A minibinder against a Flavobacterium response regulator receiver domain

The binder covered a largely hydrophobic patch on a response regulator receiver domain-containing protein from Flavobacterium. The patch consisted of one face of a helix and a neighbouring proline-bearing loop, with charged residues around its rim. All structures and binding outcomes described here were computed, and none was measured.

Target sequence: MYCILIDDDAIFNYVHEKTIRNLCPDCSIKTFLSSRQALTFVFENIHEEVKNHAYIFLDINMPELTGFEFLDEVIKVLPDFLNQHKVYILTSSLNDKDKQKAESYLGLKGYLEKPLDKEQLMQIFE

Starting binder, 72 residues: SRELERRIREIVRALQRGDDERARRLVREAHRDGVISEVQFEAFQLALELIKRAGLTDPEDQRTLFEAAAAQ

This is the structural model for those sequences.
Amino acid sequence: MYCILIDDDAIFNYVHEKTIRNLCPDCSIKTFLSSRQALTFVFENIHEEVKNHAYIFLDINMPELTGFEFLDEVIKVLPDFLNQHKVYILTSSLNDKDKQKAESYLGLKGYLEKPLDKEQLMQIFE
Amino acid sequence: SRELERRIREIVRALQRGDDERARRLVREAHRDGVISEVQFEAFQLALELIKRAGLTDPEDQRTLFEAAAAQ
């Protein structure tokens, strides 16, 4: 199983990584503090690193590229990306405007409030 | 800074002893003393919450989380 955590807040990346490792000690976990570095990995490395699909947890509020802008850039180059991988958008505060925007992405797997707990991750991974 | 590193070690030591009230007090004192900014203070408070919620008992994990909070 392969997980990618994209969040400019290292606290959330660290806690999510530790929670995932407790659930799945053998998981491959990649973390990014930068949306641009994550974009580079998606375009240049993901096809060699990920054999089937990745679970991708993508924060909205990031500098340079927001999570929505990141998705727009990825889908422009890789139009099947949201069908090929299991992408979840994370936010520190749910709101109707961002929820409606998230729903416009066909194939997006969820729009969730962070931090994700053990039970939520277990449900996602089953 | 070396002073911030010392404060983080004290906070982690308090958590390791199960003294959550002391850990919260040490975070407030670091902010009061100007060792951490208002933004860092909010991040340290979040770190305390997440340590408990995720059950992070390893002192190295706790130290890493506070170092991440300090980078805010």

At the start, the binder's third helix laid L46 against target I11 and F12, L50 against F12, V15 and P115, and R53 against P115. Its fourth helix followed the target helix, with binder D61 at target Y14 and K18, T64 at Y14, L65 across I11, Y14 and V15, A68 at A10, and A69 at I11. Each variant was made from, and compared with, the best design up to that point, called the parent sequence.

Variant 1. D61F. Predicted outcome: loss of affinity. In the parent sequence, binder D61 lay against target Y14 and K18, forming a hydrogen bond with the tyrosine and a salt bridge with the lysine. The variant could not be placed reliably on the target. Phenylalanine can make neither bond, which suggested that this edge of the patch needed a polar partner more than added hydrophobic surface. D61 was kept.

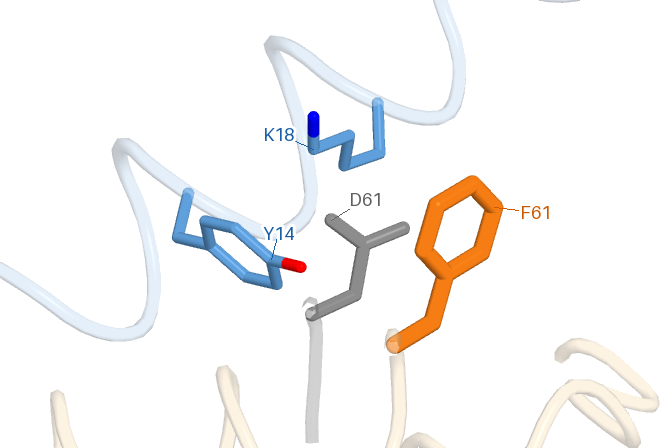
D61F beside target Y14 and K18, with the old side chain in gray, the new one in orange and target residues in blue. Throughout, dashed lines are the polar contacts of just the one model drawn; only those that persist from model to model count as bonds in the text.

Variant 2. Taken alone, the E21A variant was predicted to bind about as tightly as the parent sequence. Position 21 lay on the binder's second helix, where neither glutamate nor alanine made lasting contact with the target. The lost charge probably mattered little for that reason, and the substitution was not carried forward.

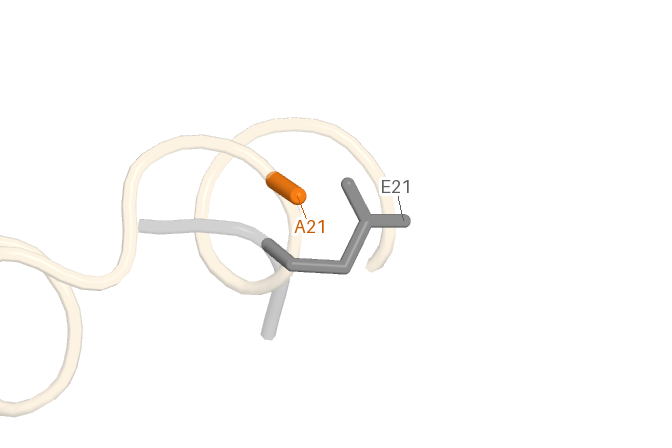
E21A on the binder, with no target residue near enough to be drawn.

Variant 3. T64F, L65W and A69M together, compared with the parent sequence, were predicted to reduce affinity. The original residues, all on the binder's fourth helix, had covered target I11, Y14 and V15 between them. With all three enlarged, no dependable binding arrangement emerged. Crowding between the two helices was a plausible cause, though no single substitution could be blamed. The parent sequence stood.

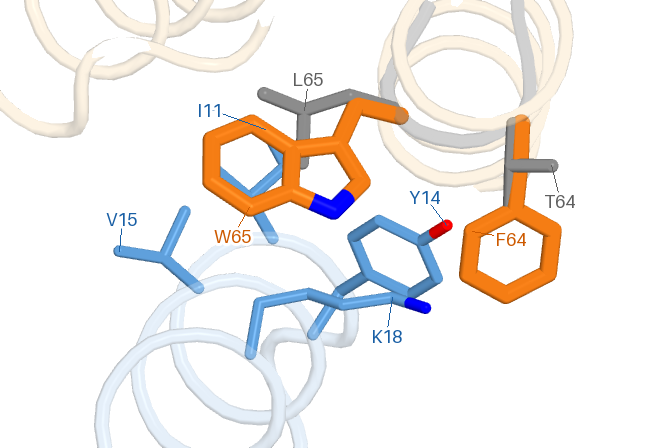
L65W and T64F, laid onto the parent's pose, with target I11, Y14, V15 and K18.

Variant 4. T64Y was likely a wash for predicted affinity. Binder T64 had rested against target Y14, and the new tyrosine did the same. The position evidently had room for an aromatic ring, but the larger side chain found no new partner. Threonine stayed in the parent sequence.

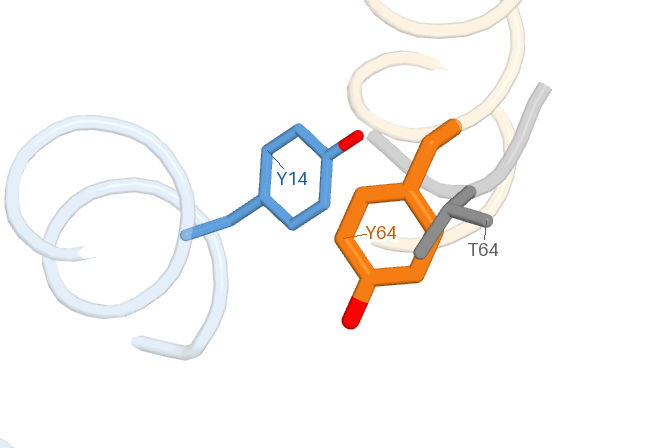
T64Y next to target Y14.

Variant 5. Following D61Q and A69M, the modelled complex showed impaired binding. Binder D61 had bonded to target Y14 and K18, and binder A69 had sat against target I11; where their replacements lay was uncertain. Glutamine can form hydrogen bonds but lacks the charge for a salt bridge, while methionine needs much more room than alanine. Either could have accounted for the loss, and neither was kept.

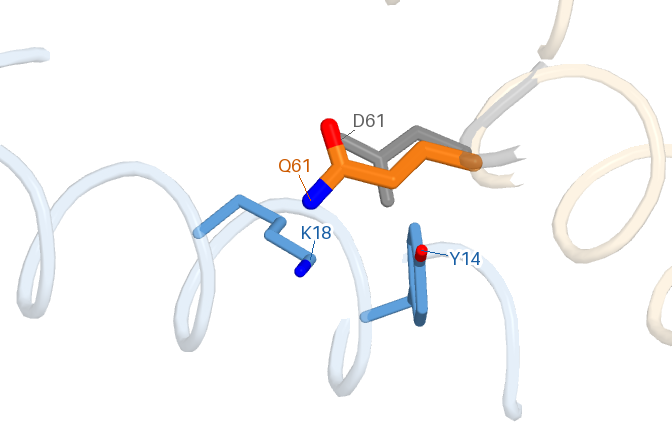
D61Q, superimposed on the parent's pose, with target Y14 and K18.

Variant 6. L56D. Predicted outcome: loss of affinity. Binder L56, in the loop between the third and fourth helices, had only grazed target K18, and the variant had no well-defined position on the target. So slight a contact did not explain the result. An aspartate might have been expected to suit the nearby lysine, but the leucine may have been helping to hold the binder's own loop in shape. L56 was retained.

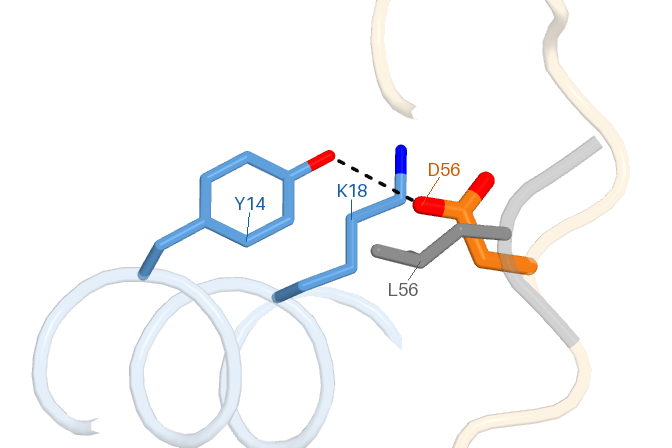
L56D near target Y14 and K18.

Variant 7. On its own, the A54L variant was predicted to bind more tightly than the parent sequence. Binder A54, toward the end of the third helix, had scarcely reached target V15 and T19. Leucine extended far enough to settle against target V15, P115 and D117, probably filling space between the target's helix and loop. A54L entered the parent sequence.

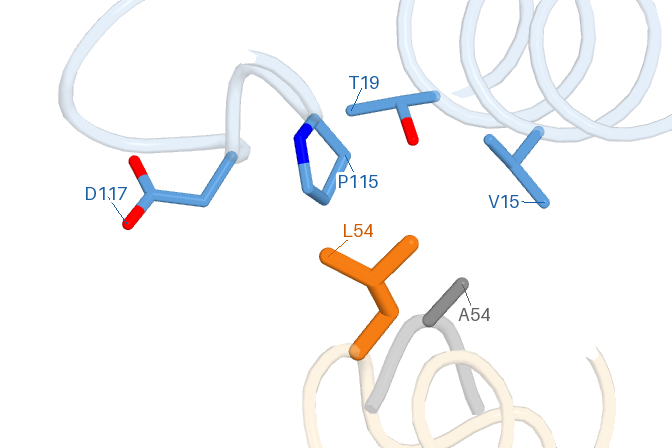
A54L among target V15, T19, P115 and D117.

Variant 8. L46M with L50Y, compared with the parent sequence, was predicted to reduce affinity sharply. The two leucines of the binder's third helix had covered the hydrophobic centre of the site, L46 on target I11 and F12, and L50 on F12, V15 and P115. No trustworthy placement was found for the variant. A bulky tyrosine with a polar tip may have fitted poorly there, but its effect could not be separated from that of the methionine. Both were discarded.

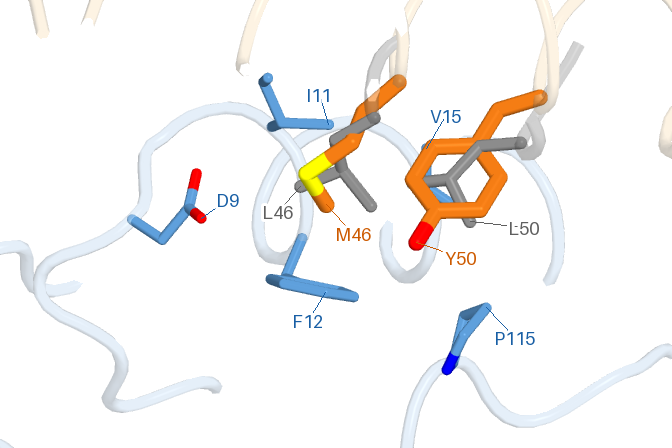
L50Y and L46M with target D9, I11, F12, V15 and P115.

Variant 9. The combination of F41Y, A43L and L54A was likely a setback for predicted binding. On the binder's third helix, F41 had made no consistent target contact, A43 had just brushed target I11, and L54 had met V15, P115 and D117. The variant's contacts could not be established. Undoing the helpful leucine at 54 was a reasonable explanation, although the other substitutions could also have disturbed the binder. The parent sequence was unchanged.

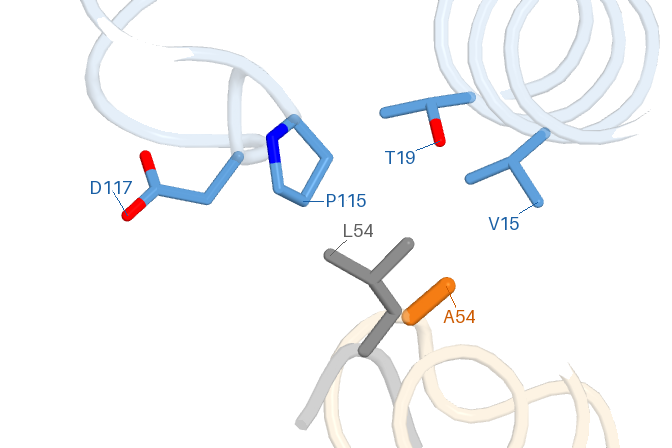
L54A with target V15, T19, P115 and D117.

Variant 10. Following L50V and L65I, the modelled complex showed greatly improved binding. Binder V50 kept target F12 and V15 but exchanged P115 for I11, while binder I65 covered I11, Y14 and V15 as leucine had. Binder R53 also gained a salt bridge with target E113. Valine and isoleucine both branch close to the backbone, and their shapes may have let the helices seat better, bringing the charged pair into range. Neither was tested alone, and both joined the parent sequence.

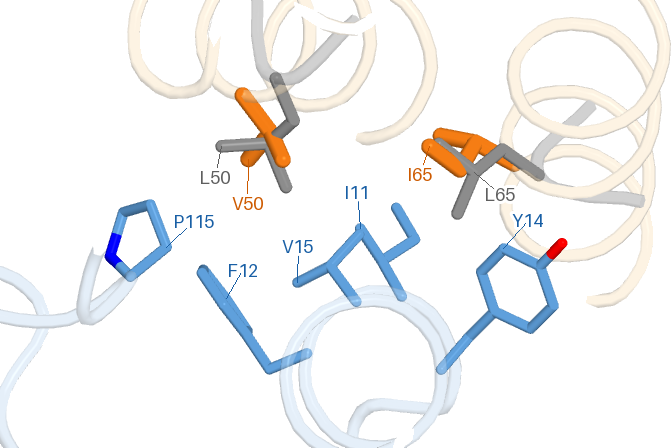
L50V and L65I facing target I11, F12, Y14, V15 and P115.

Variant 11. V50Y, R53V and T64Q. Predicted outcome: a large loss of affinity. Binder V50 had occupied the hydrophobic centre, R53 had paired with target E113 and leaned on P115, and T64 had touched target Y14. The variant yielded no convincing complex. Valine at 53 could not form the salt bridge, and tyrosine at 50 again accompanied a steep decline, consistent with limited room there. The individual effects remained unresolved, and none of the substitutions was kept.

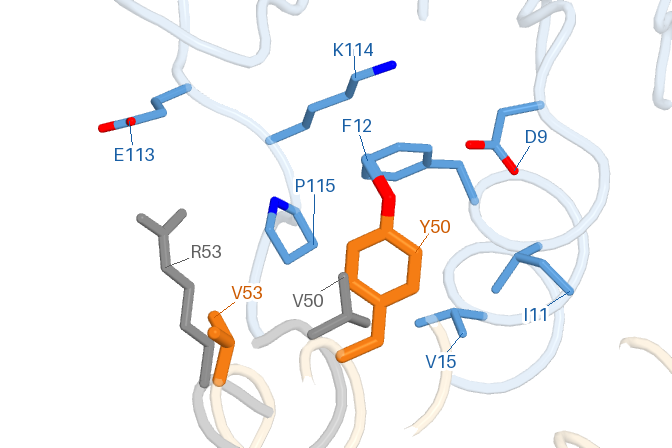
V50Y and R53V with target residues including I11, F12, V15, E113 and P115.

Variant 12. Taken together, L54A and I65V were predicted to make binding much weaker than in the parent sequence. Binder A54 kept target P115 but lost V15 and D117, and binder V65 kept V15 but lost I11 and Y14. Binder D61 also lost its bonds to target Y14 and K18, and binder Q72 lost a hydrogen bond to target D9. Shortening both side chains appeared to loosen the fourth helix along its length. L54 and I65 were retained.

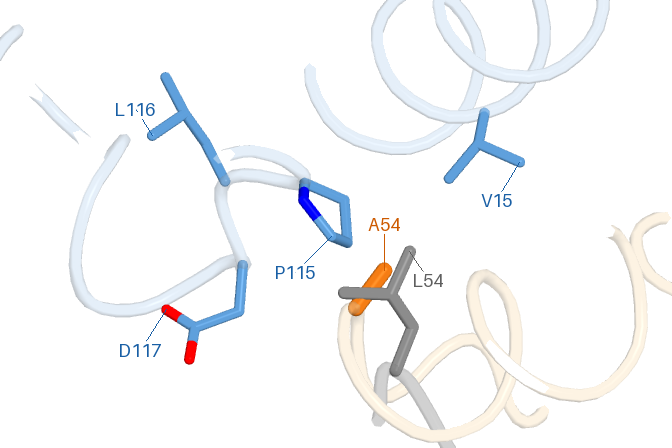
L54A beside target V15, P115, L116 and D117.

Variant 13. L54R with L56M, compared with the parent sequence, was predicted to reduce affinity greatly. Binder L54 had lain against target V15, P115 and D117, with binder L56 only skimming V15. How the variant sat on the target was unclear. Although D117 offered a possible partner for arginine, placing a long, charged side chain beside valine and proline may have cost more than it returned. The methionine's share was unknown, and both were dropped.

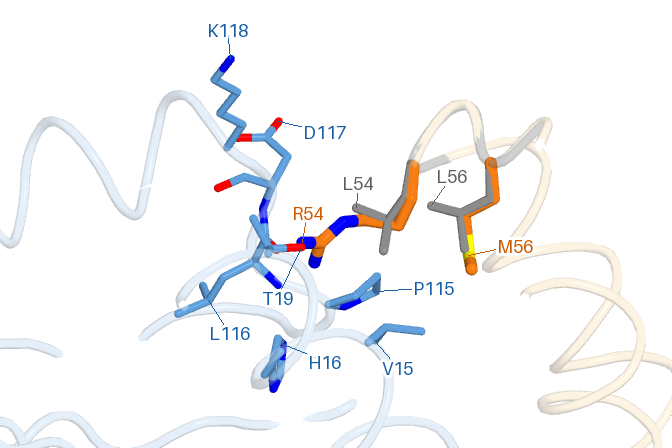
L54R and L56M, laid onto the parent's pose, with target residues including V15, T19, P115 and D117.

Variant 14. V50L with R53E was likely a major setback for predicted affinity. The restored binder L50 touched target F12 and P115, giving up the valine's contacts with I11 and V15. Binder E53 still lay on P115, but the salt bridge to target E113 was gone, as was the hydrogen bond from binder Q72 to target D9. Repulsion between the glutamates and a poorer fit at position 50 could each have contributed. The parent sequence kept V50 and R53.

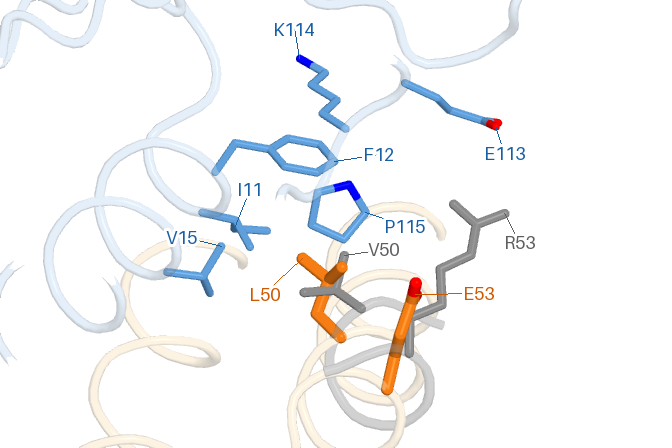
V50L and R53E with target I11, F12, V15, E113, K114 and P115.

Variant 15. Following L54A, T64V and A68L, the modelled complex showed improved binding. Binder A68 had touched only target A10, whereas leucine spread across A10, I11 and Y14. Binder V64 stayed on Y14, with a methyl group in place of threonine's hydroxyl. Binder A54 retained only target P115, but binder L56 now rested on V15. Binder V50 lost target I11, and Q72 lost its hydrogen bond to target D9. Broader hydrophobic coverage by the fourth helix probably outweighed these losses, though no substitution was isolated. All three were carried forward.

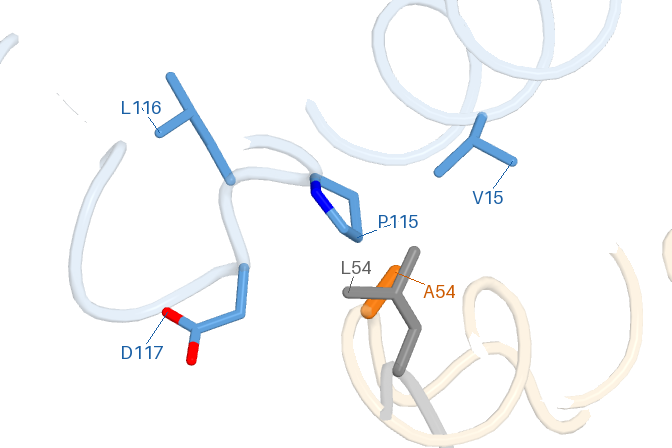
L54A near target V15, P115, L116 and D117.

Variant 16. Taken alone, the L68F variant was predicted to bind less tightly than the parent sequence. Binder F68 kept target A10 and Y14 but lost I11, which binder V50 and I65 picked up instead. The flat, rigid ring seemed to follow this surface less well than leucine, and the contacts gained elsewhere apparently did not compensate. L68 stayed.

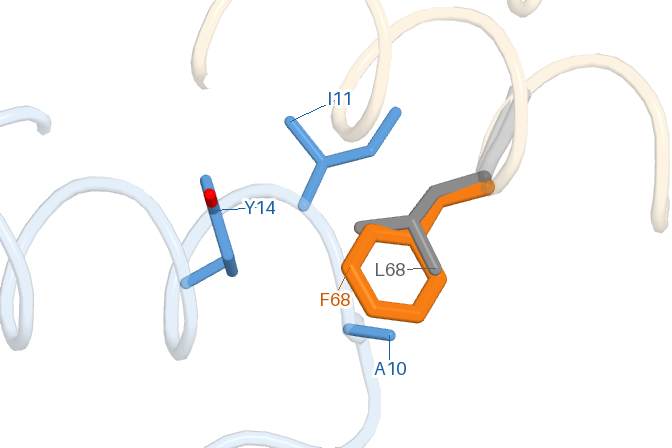
L68F against target A10, I11 and Y14.

The best design was variant 15, which differed from the start by L50V, T64V, L65I and A68L, position 54 having returned to alanine. It was predicted to bind far better than the starting binder, and its interface was modelled with confidence.

Final binder: SRELERRIREIVRALQRGDDERARRLVREAHRDGVISEVQFEAFQLALEVIKRAGLTDPEDQRVIFELAAAQ

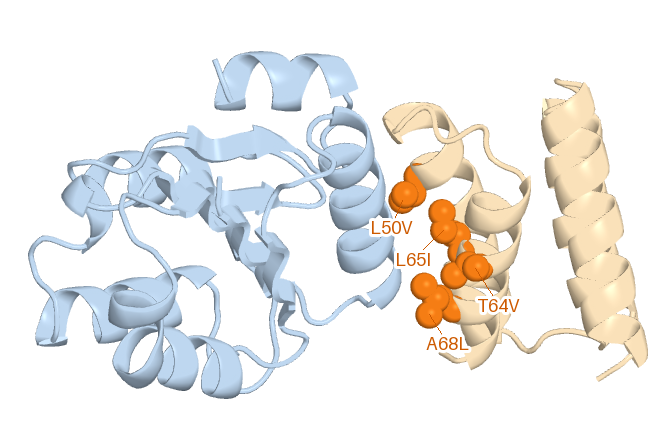
The whole final complex, with the target in pale blue, the binder in pale orange and side chains that differ from the start as orange spheres.

Overall, the predictions favored medium-sized aliphatic side chains across the target's hydrophobic face. Binder L46 and V50 covered target F12, with V50 also reaching V15 and P115, while binder V64, I65 and L68 together covered target A10, I11, Y14 and V15. Leucine in the binder's loop at 56 added contact with V15. Leucine at 54 helped as a single substitution, but alanine sufficed alongside V64 and L68. At the rim, the predictions favored complementary charges: binder D61 for target K18 and Y14, and binder R53 for target E113.

They disfavored phenylalanine at binder positions 61 and 68, and aspartate at 56. On the weaker evidence of combined substitutions, they also argued against tyrosine at 50, tryptophan or valine at 65, methionine at 69, arginine at 54 and removal of the positive charge at 53. An aromatic ring was tolerated at 64 without benefit, so close aliphatic fit between the two salt bridges appeared to matter more than bulk.